# Fitting an antibody to an HxlR family regulator

Our target is an HxlR family transcriptional regulator from Actinomycetes, possibly just one domain of the full protein.

Target sequence: MVTKQFEGLPEDADLRRADSLAREIFSDIANKWALLIIEALSERTLRFNELRTEVQGISHKMLTQNLRMLERNGLVEREVYPTVPPRVEYTLTEPGQGLRATVDAMCDWTQRYLRDIEAARRR

Our binder is an antibody Fv, numbered sequentially along each chain.

Starting design: VH: QVQLKESGPGILQPSQTLSLTCSFSGFSSKLSSTITSWIRQPSGKGLEWLAHILFENLKSYNPSLKSRLKISKDTSNNQVFLKITSVDTADTATYYCVQIQRQYWGQGTSVTVSS VL: DIVLTQSPGSLAVSLGQRATISCRASESVYSFYGARFHWYQQKPGQPPKLLIYRARFRDSGIPDRFSGSGSRTDFTLTINPVEADDVATYYCQQSLGFIYTFGAGTKLEIK

Here is the predicted structure of the unmutated complex.
């Protein structure tokens, strides 16, 4: 049946892309800077220097690299306003807010089982 | 410059549904990217949060009022809506809408539920 | 629900002196990266205005005589020195899990 050749259902192809993408995103955000930036933006739209203040200890280079990665992954939106000098602001996107909620749930899990996890790691 | 304005009925009777509208004007970052909240304040009293809408499929409600609240948005018209069903006199307050990320507050709209 | 207990309910402070307002949370207000805890100022006839976010960061345009501190469940807003423009009601607020609760407020007056 050549005319009805279906290279995986659209639903199946979407699931495979989602699984591959999840692995890439988890790899990209598996650092404290990315997670701190997501939290700082969870309730606020911030400029670069405001983010540096909130994410204490982050270098200019690390903030730049992480913001580019987050923007590339569609988790952060960069907006440029035509002021003098130009005002650049960062906001979480809808996928970014979804990921932030997932990170919060992971943190809740860690807090809930802290004693058990610490005990296991001390062996 | 972004402005928020609340509008509502002013006066209601008990058991009616309170419908509130928050309208955004001025510079518009996309309404679809903003967090809009409703917060109320009875005269001479403190603040009570009611609801957030982040996106149509991502909303948050005050747990003690959740069964009576519905929040929604219309990004085409830059509006956010709140409904509160089965009002009583305890719902008498000034109602504010707020864009959380930049802390833009409306001036508030007064609602009185008279018995 | 996380309950915020604010104290005192009101306070009168001389111009140029320090004002201290406390807020206690019934349970932790910390996410993975810090406190989801904030301070607002409200003057009569106006909407609330954010002063301090994440317990210690001043919002844009807030003078440095406003400062926030605290940890775990006990938080403090300090105004030093107090000026006439600071006559207002101050609210603590927590935002953990995108569920907001407010303290009952502290009314600051000049004596």
């Amino acid at each position: 049946m050549v005319t009805k050749q279906f290279e995986g259902l659209p639903e199946d192809a979407d699931l495979r892309r989602a699984d591959s993408l999840a692995r890439e995103i988890f790899s990209d955000i598996a650092n404290k800077w990315a997670l701190l930036i997501i939290e700082a933006l969870s309730e606020r739209t911030l400029r670069f220097n405001e983010l540096r203040t909130e994410v204490q200890g982050i270098s200019h280079k690390m903030l730049t690299q992480n913001l580019r990665m987050l923007e590339r992954n569609g988790l952060v939106e960069r907006e440029v306003y035509p002021t003098v000098p130009p005002r650049v602001e960062y906001t979480l996107t809808e996928p970014g807010q979804g990921l932030r909620a997932t990170v919060d749930a992971m943190c809740d899990w860690t807090q809930r089982y802290l004693r058990d996890i610490e005990a296991a790691r001390r062996r | 410059q972004v402005q928020l304005k609340e509008s509502g009925p002013g006066i209601l009777q008990p058991s009616q549904t309170l419908s509130l509208t928050c309208s955004f004007s001025g510079f518009s970052s996309k309404l679809s990217s903003t967090i809009t909240s409703w917060i109320r304040q009875p005269s001479g009293k403190g603040l009570e949060w009611l609801a957030h809408i982040l996106f149509e499929n991502l909303k948050s409600y005050n747990p003690s009022l959740k069964s009576r609240l519905k929040i929604s948005k219309d990004t085409s018209n830059n509006q956010v809506f709140l409904k509160i069903t089965s009002v009583d006199t305890a719902d008498t307050a000034t109602y504010y809408c707020v864009q959380i990320q930049r802390q833009y507050w409306g001036q508030g709209t007064s609602v009185t539920v008279s018995s | 629900d996380i309950v915020l207990t604010q104290s005192p309910g009101s306070l009168a402070v001389s111009l140029g002196q320090r004002a201290t307002i406390s807020c206690r949370a019934s349970e932790s207000v910390y996410s993975f990266y810090g406190a989801r805890f904030h301070w607002y100022q409200q003057k009569p006839g106006q909407p609330p205005k954010l002063l301090i976010y994440r317990a210690r960061f001043r919002d844009s345009g807030i003078p440095d005589r406003f400062s926030g501190s605290g940890s775990r469940t006990d938080f403090t807003l300090t105004i030093n020195p107090v000026e006439a423009d600071d006559v207002a009601t101050y609210y603590c607020q927590q935002s953990l899990g995108f569920i907001y609760t407010f303290g009952a407020g502290t009314k600051l007056e000049i004596k």

The site is rich in acidic residues. The light chain faces helices carrying E39 and E54, the heavy chain reaches strands carrying E77, Y81 and E89 and a helix carrying Q97, and both meet the loop from E43 to T45. Every structure and binding outcome here comes from a model, and none from an experiment.

In each round we make replacements in the best design so far, the template, and compare the result with it. Binder residues are marked heavy or light; unmarked residues belong to the target.

## Round 1

We begin with heavy R102S and light R56W/S95L, and predicted affinity is far lower. In the template, heavy R102 in CDR-H3 rests on T45, hydrogen-bonds to Y81 and forms a salt bridge with E89. Light R56 bonds to Q56, and light S95 to E43. The variant cannot be placed reliably on the target. Losing these polar partnerships is a plausible cause, though we cannot single one out.

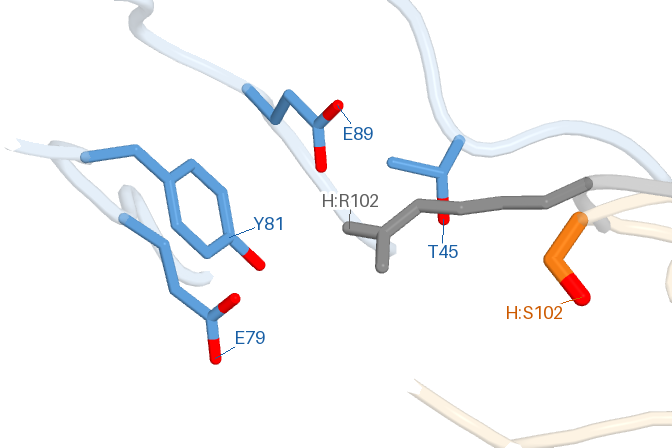
Heavy R102S beside T45, Y81 and E89, with the old side chain gray, the new one orange and target residues blue. Throughout, dashed lines are the polar contacts of just the one model drawn; the text follows the consensus of the predictions, so the two can differ.

## Round 2

Heavy L54S with light R56Y/F98D also ranks far lower. Heavy L54 had leaned on Q97, light R56 had bonded to Q56, and light F98 had covered E43 and R100. Again there is no dependable model of the complex. An aspartate near E43 could be repelled, but that is an inference. We keep the starting design.

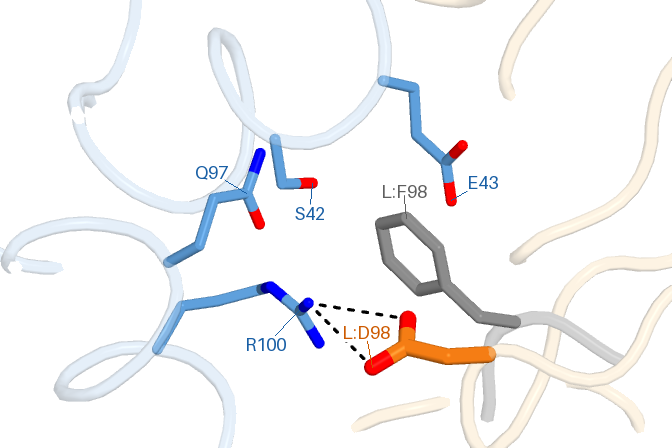
Light F98D near S42, E43, Q97 and R100.

## Round 3

The pair heavy S33N and light S31R is predicted to improve binding. Heavy N33 keeps the hydrogen bond to E77 and adds contact with T93. Light R31, in CDR-L1, trades serine's bond to E39 for a salt bridge with D108, while light R36 lets go of S42 and E43. Longer reach may help at either position, and both replacements enter the template.

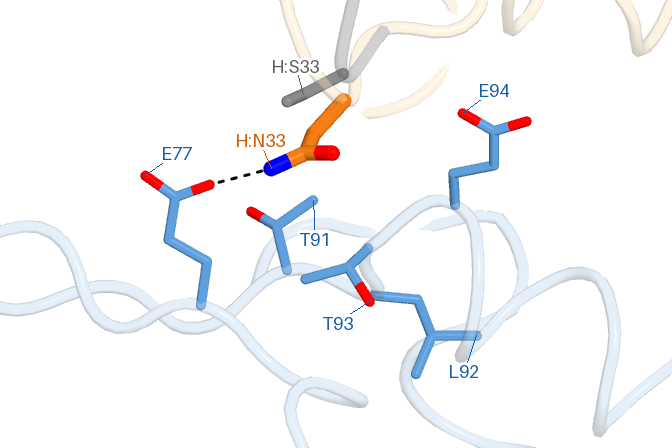
Heavy S33N near E77, T93 and E94.

## Round 4

Light Y100F leaves predicted affinity about the same. Removing the hydroxyl from this CDR-L3 residue removes its hydrogen bond to E43, and the ring makes no lasting contact. That bond appears dispensable, but with nothing gained, the tyrosine stays.

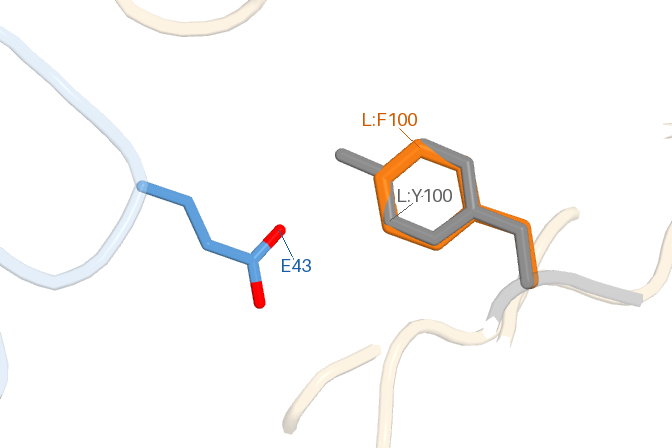
Light Y100F beside E43.

## Round 5

Next comes light G34M, which outperforms the template in silico. Glycine only grazed E39, whereas methionine lies against L36, E39 and A40, so its flexible, nonpolar chain probably fills unused space. The neighbors adjust: light R31 gains a salt bridge with D104, light Y33 leaves L36, and light R36 gives up D104 and its closeness to the like-charged R100 while bonding to S42 and the E39 backbone. We carry the methionine forward.

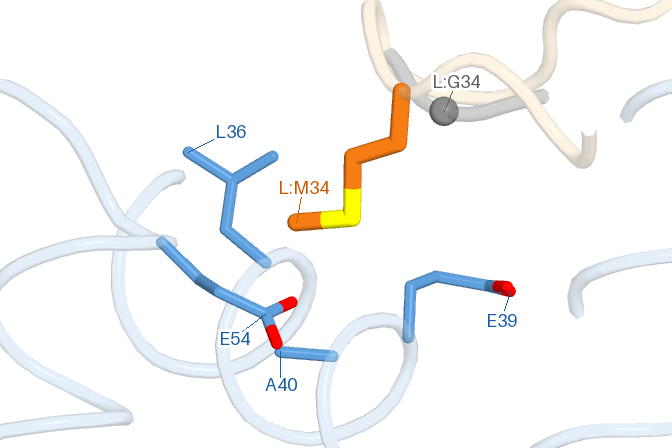
Light G34M against L36, E39 and A40.

## Round 6

With heavy N33R, the ranking hardly moves. Asparagine had bonded to E77 and the E94 backbone and touched T93. Arginine concentrates on E77, making a salt bridge, and heavy S29 picks up E79. The gains seem to offset the losses, and the template stands.

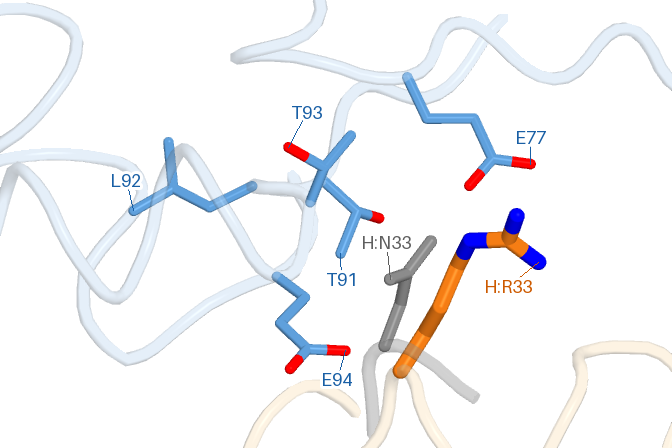
Heavy N33R near E77, T93 and E94.

## Round 7

Heavy I100L together with light Y100F is computed to be neutral. Both positions merely brush E43, before and after. That glutamate gains a hydrogen bond from light H38 and loses a salt bridge with light R54, perhaps an even exchange. Neither replacement is adopted here.

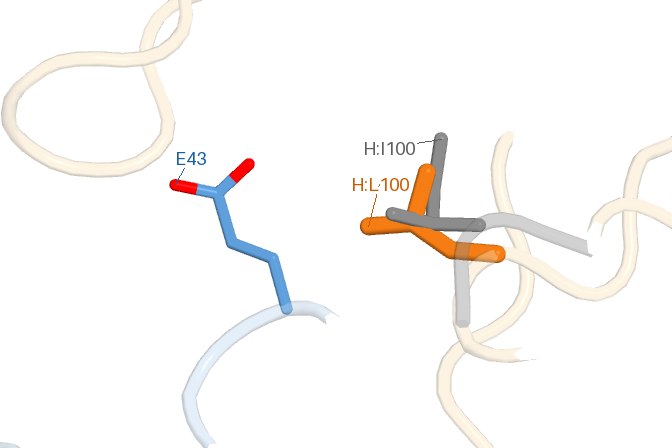
Heavy I100L beside E43.

## Round 8

Combining heavy I100Y with light F57I gives similar predicted affinity. The tyrosine now presses on E43 and hydrogen-bonds to it. In CDR-L2, however, the smaller isoleucine keeps E54 and loses T53, and light R36 drops its bonds to S42 and the E39 backbone. These effects may cancel, and we move on without the pair.

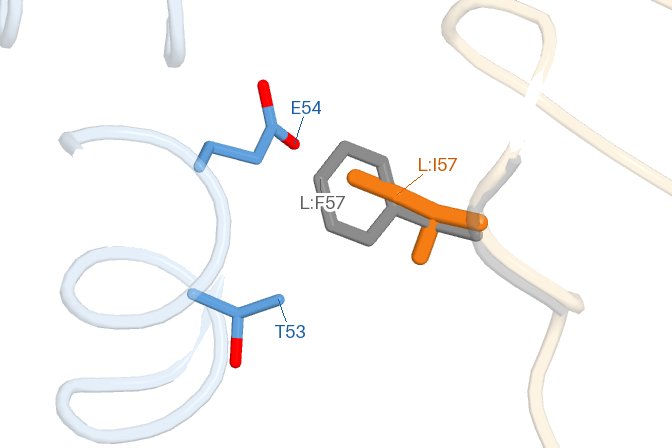
Light F57I beside T53 and E54.

## Round 9

Heavy L58I and light R31Y rank level with the template. Heavy I58 slips off Q97 and only skims G98. Light Y31 replaces the salt bridges to D104 and D108 with packing along D104, C107 and D108, plus a hydrogen bond to D108. Charge may therefore be just one way to engage this helix. The arginine remains.

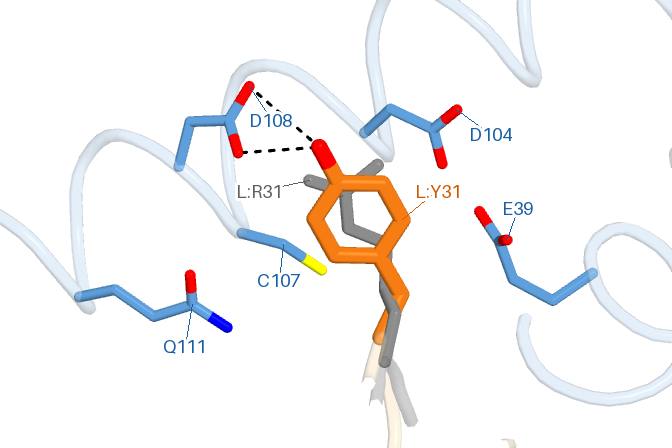
Light R31Y along D104, C107 and D108.

## Round 10

On its own, light F98S makes little difference in silico. The ring had covered S42, E43 and R100, and serine holds none of them, so the contacts do not explain this tolerance. It does suggest that losing the ring is not enough to account for round 2. The template is unchanged.

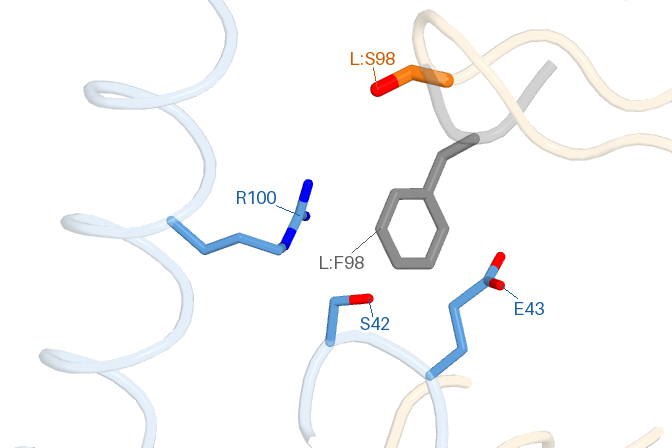
Light F98S near S42, E43 and R100.

## Round 11

For heavy I100T with light F32L/R54H, predicted affinity again holds steady. Heavy T100 stays at the margin. Light L32 keeps E39 and C107 but loses L35, L36 and V103. Light H54 gives up arginine's salt bridges to E43 and E54 and its bonds to S42 and the E39 backbone, instead touching A40 and hydrogen-bonding to E54. New contacts nearby, including light M34 on E54, may compensate. Nothing is retained.

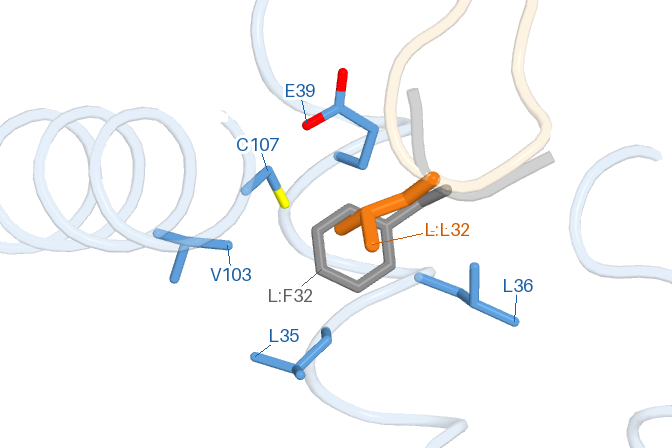
Light F32L near L35, L36, E39, V103 and C107.

## Round 12

Heavy I100L with light F32L/L96M is computed to be favorable. Heavy L100 only grazes E43 and R44, light L32 touches just L35 and C107, and light position 96 has no persistent target contact as either residue. Heavy Q101 gains a backbone hydrogen bond to R44, but it did so in rounds 8 and 11 without a net benefit. The contacts offer no clear explanation and no replacement is isolated, so all three join the template as a set.

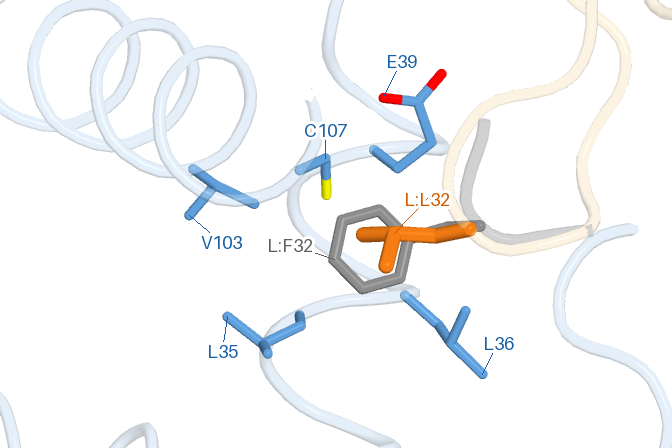
Light F32L near L35, L36, E39, V103 and C107.

## Round 13

Light S95R is predicted to impair binding. The serine, in CDR-L3, had hydrogen-bonded to E43, and arginine does form a salt bridge there. But light H38 loses E43, light F98 loses S42, and heavy Q101 loses its backbone bond to R44. The bulky side chain probably crowds its neighbors, despite its complementary charge. We keep serine.

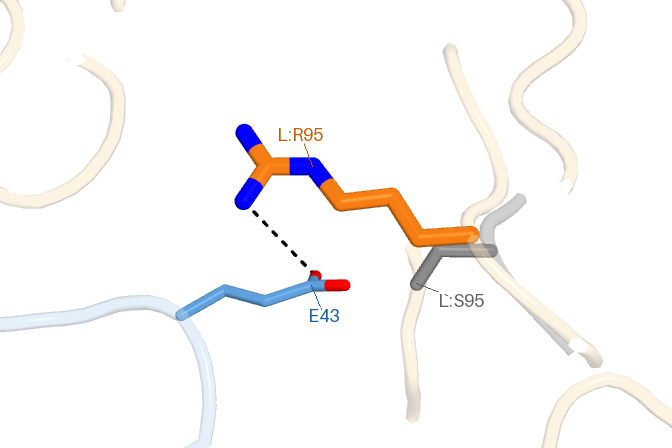
Light S95R beside E43.

## Round 14

The combination of heavy T34M and light Y100F performs much like the template in silico. Heavy position 34 stays out of steady contact, while light F100 loses the hydrogen bond to E43, again at no apparent cost. Neither is kept.

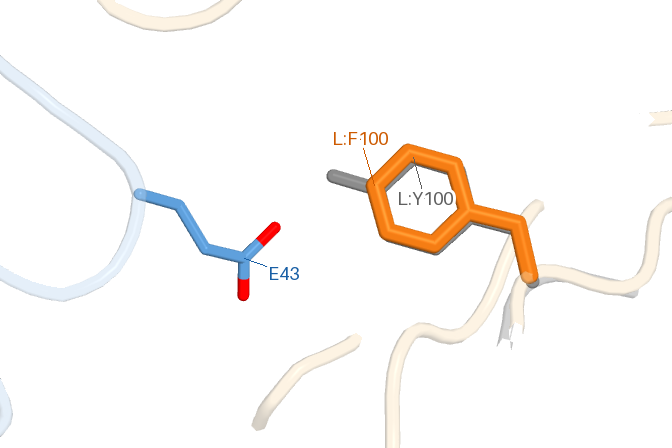
Light Y100F beside E43.

## Round 15

Light R56K/F57Y ranks about the same. Lysine, like arginine, scarcely reaches Q56. Tyrosine preserves the packing on T53 and E54 and adds hydrogen bonds to Q56 and the T53 backbone. These may be too exposed to gain much over bonds to water, and the template holds.

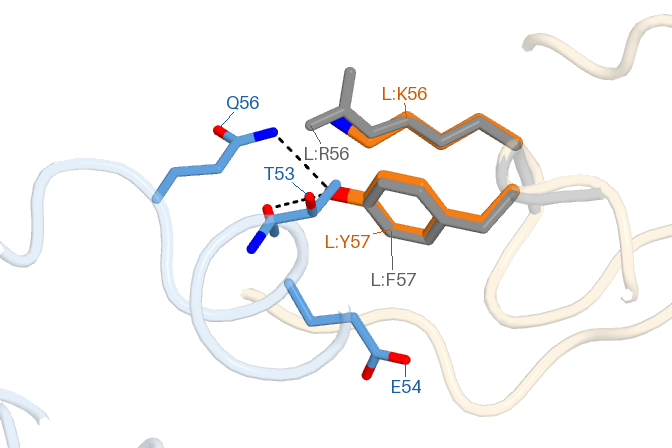
Light R56K/F57Y near T53, E54 and Q56.

## Round 16

Predicted affinity is essentially unchanged by heavy F55W/L58S. In CDR-H2, heavy F55 had rested on E94 and Q97, and heavy L58 on Q97. Neither new residue maintains contact, although heavy L54 now reaches E94. This edge of the interface seems forgiving, and we leave it as it was.

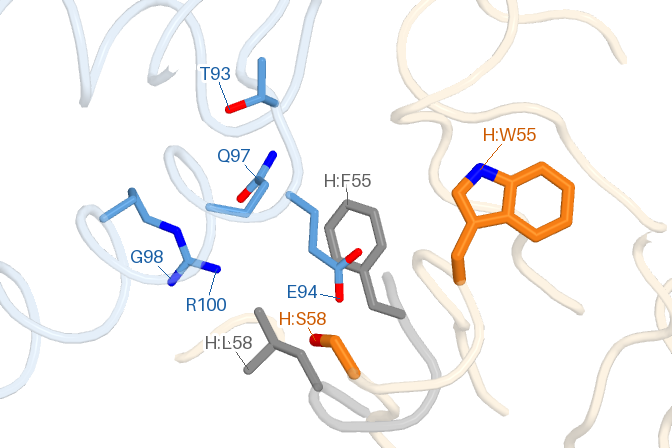
Heavy F55W/L58S near E94, Q97 and G98.

## Round 17

Light Y100F, tried alone on the current template, is computed to be neutral. The hydrogen bond to E43 gives way to a glancing touch, which supports the view that this hydroxyl contributes little. The tyrosine stays.

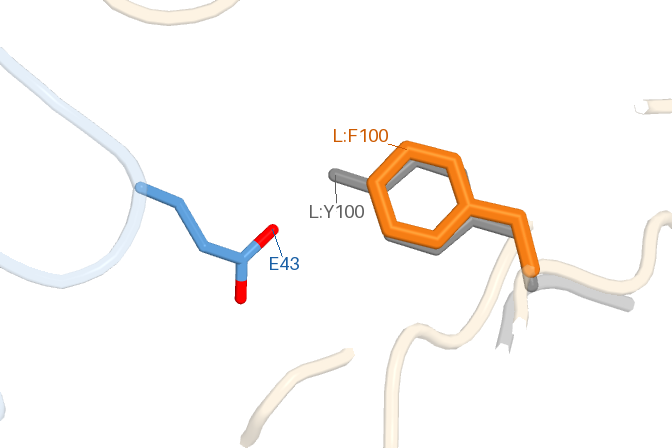
Light Y100F beside E43.

## What the target wants

The best design is the template from round 12, carrying heavy S33N/I100L and light S31R/F32L/G34M/L96M. It ranks far higher than the start, and its interface is modelled with confidence.

Final design: VH: QVQLKESGPGILQPSQTLSLTCSFSGFSSKLSNTITSWIRQPSGKGLEWLAHILFENLKSYNPSLKSRLKISKDTSNNQVFLKITSVDTADTATYYCVQLQRQYWGQGTSVTVSS VL: DIVLTQSPGSLAVSLGQRATISCRASESVYRLYMARFHWYQQKPGQPPKLLIYRARFRDSGIPDRFSGSGSRTDFTLTINPVEADDVATYYCQQSMGFIYTFGAGTKLEIK

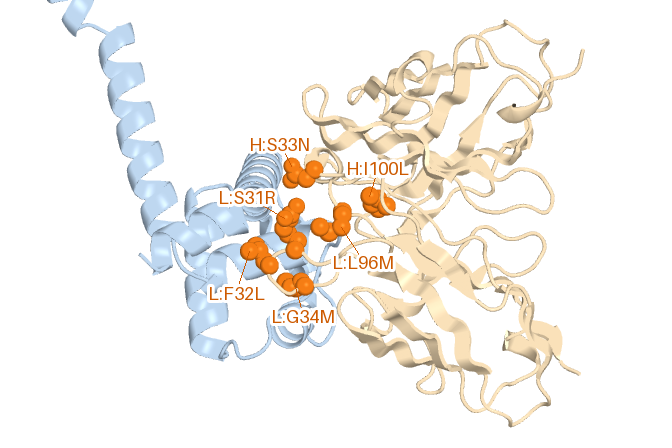
The final complex, with the target pale blue, the binder pale orange and side chains that differ from the start as orange spheres.

The predictions favor a nonpolar side chain such as methionine at light 34, against L36, E39 and A40; this is the only gain traced to a single replacement. They also favor a long side chain at light 31 that reaches D104 and D108, either arginine or apparently tyrosine, and a hydrogen-bond donor at heavy 33 facing E77. Heavy L100 and light L32/M96 are favored as a group.

Around these, the modelled interface rests on heavy Q101 pairing with the T45 backbone, heavy R102 meeting Y81 and E89, and light R36, R54 and D59 forming salt bridges with E39, E54 and R44. Their individual worth is untested. Light 57 and 100 and heavy 55 and 58 look more permissive.

The predictions favor keeping light 95 small and polar, and argue against the combinations that removed heavy R102 or put an acid at light 98. Even on this acidic surface, an added positive charge seems useful only where it fits without displacing its neighbors.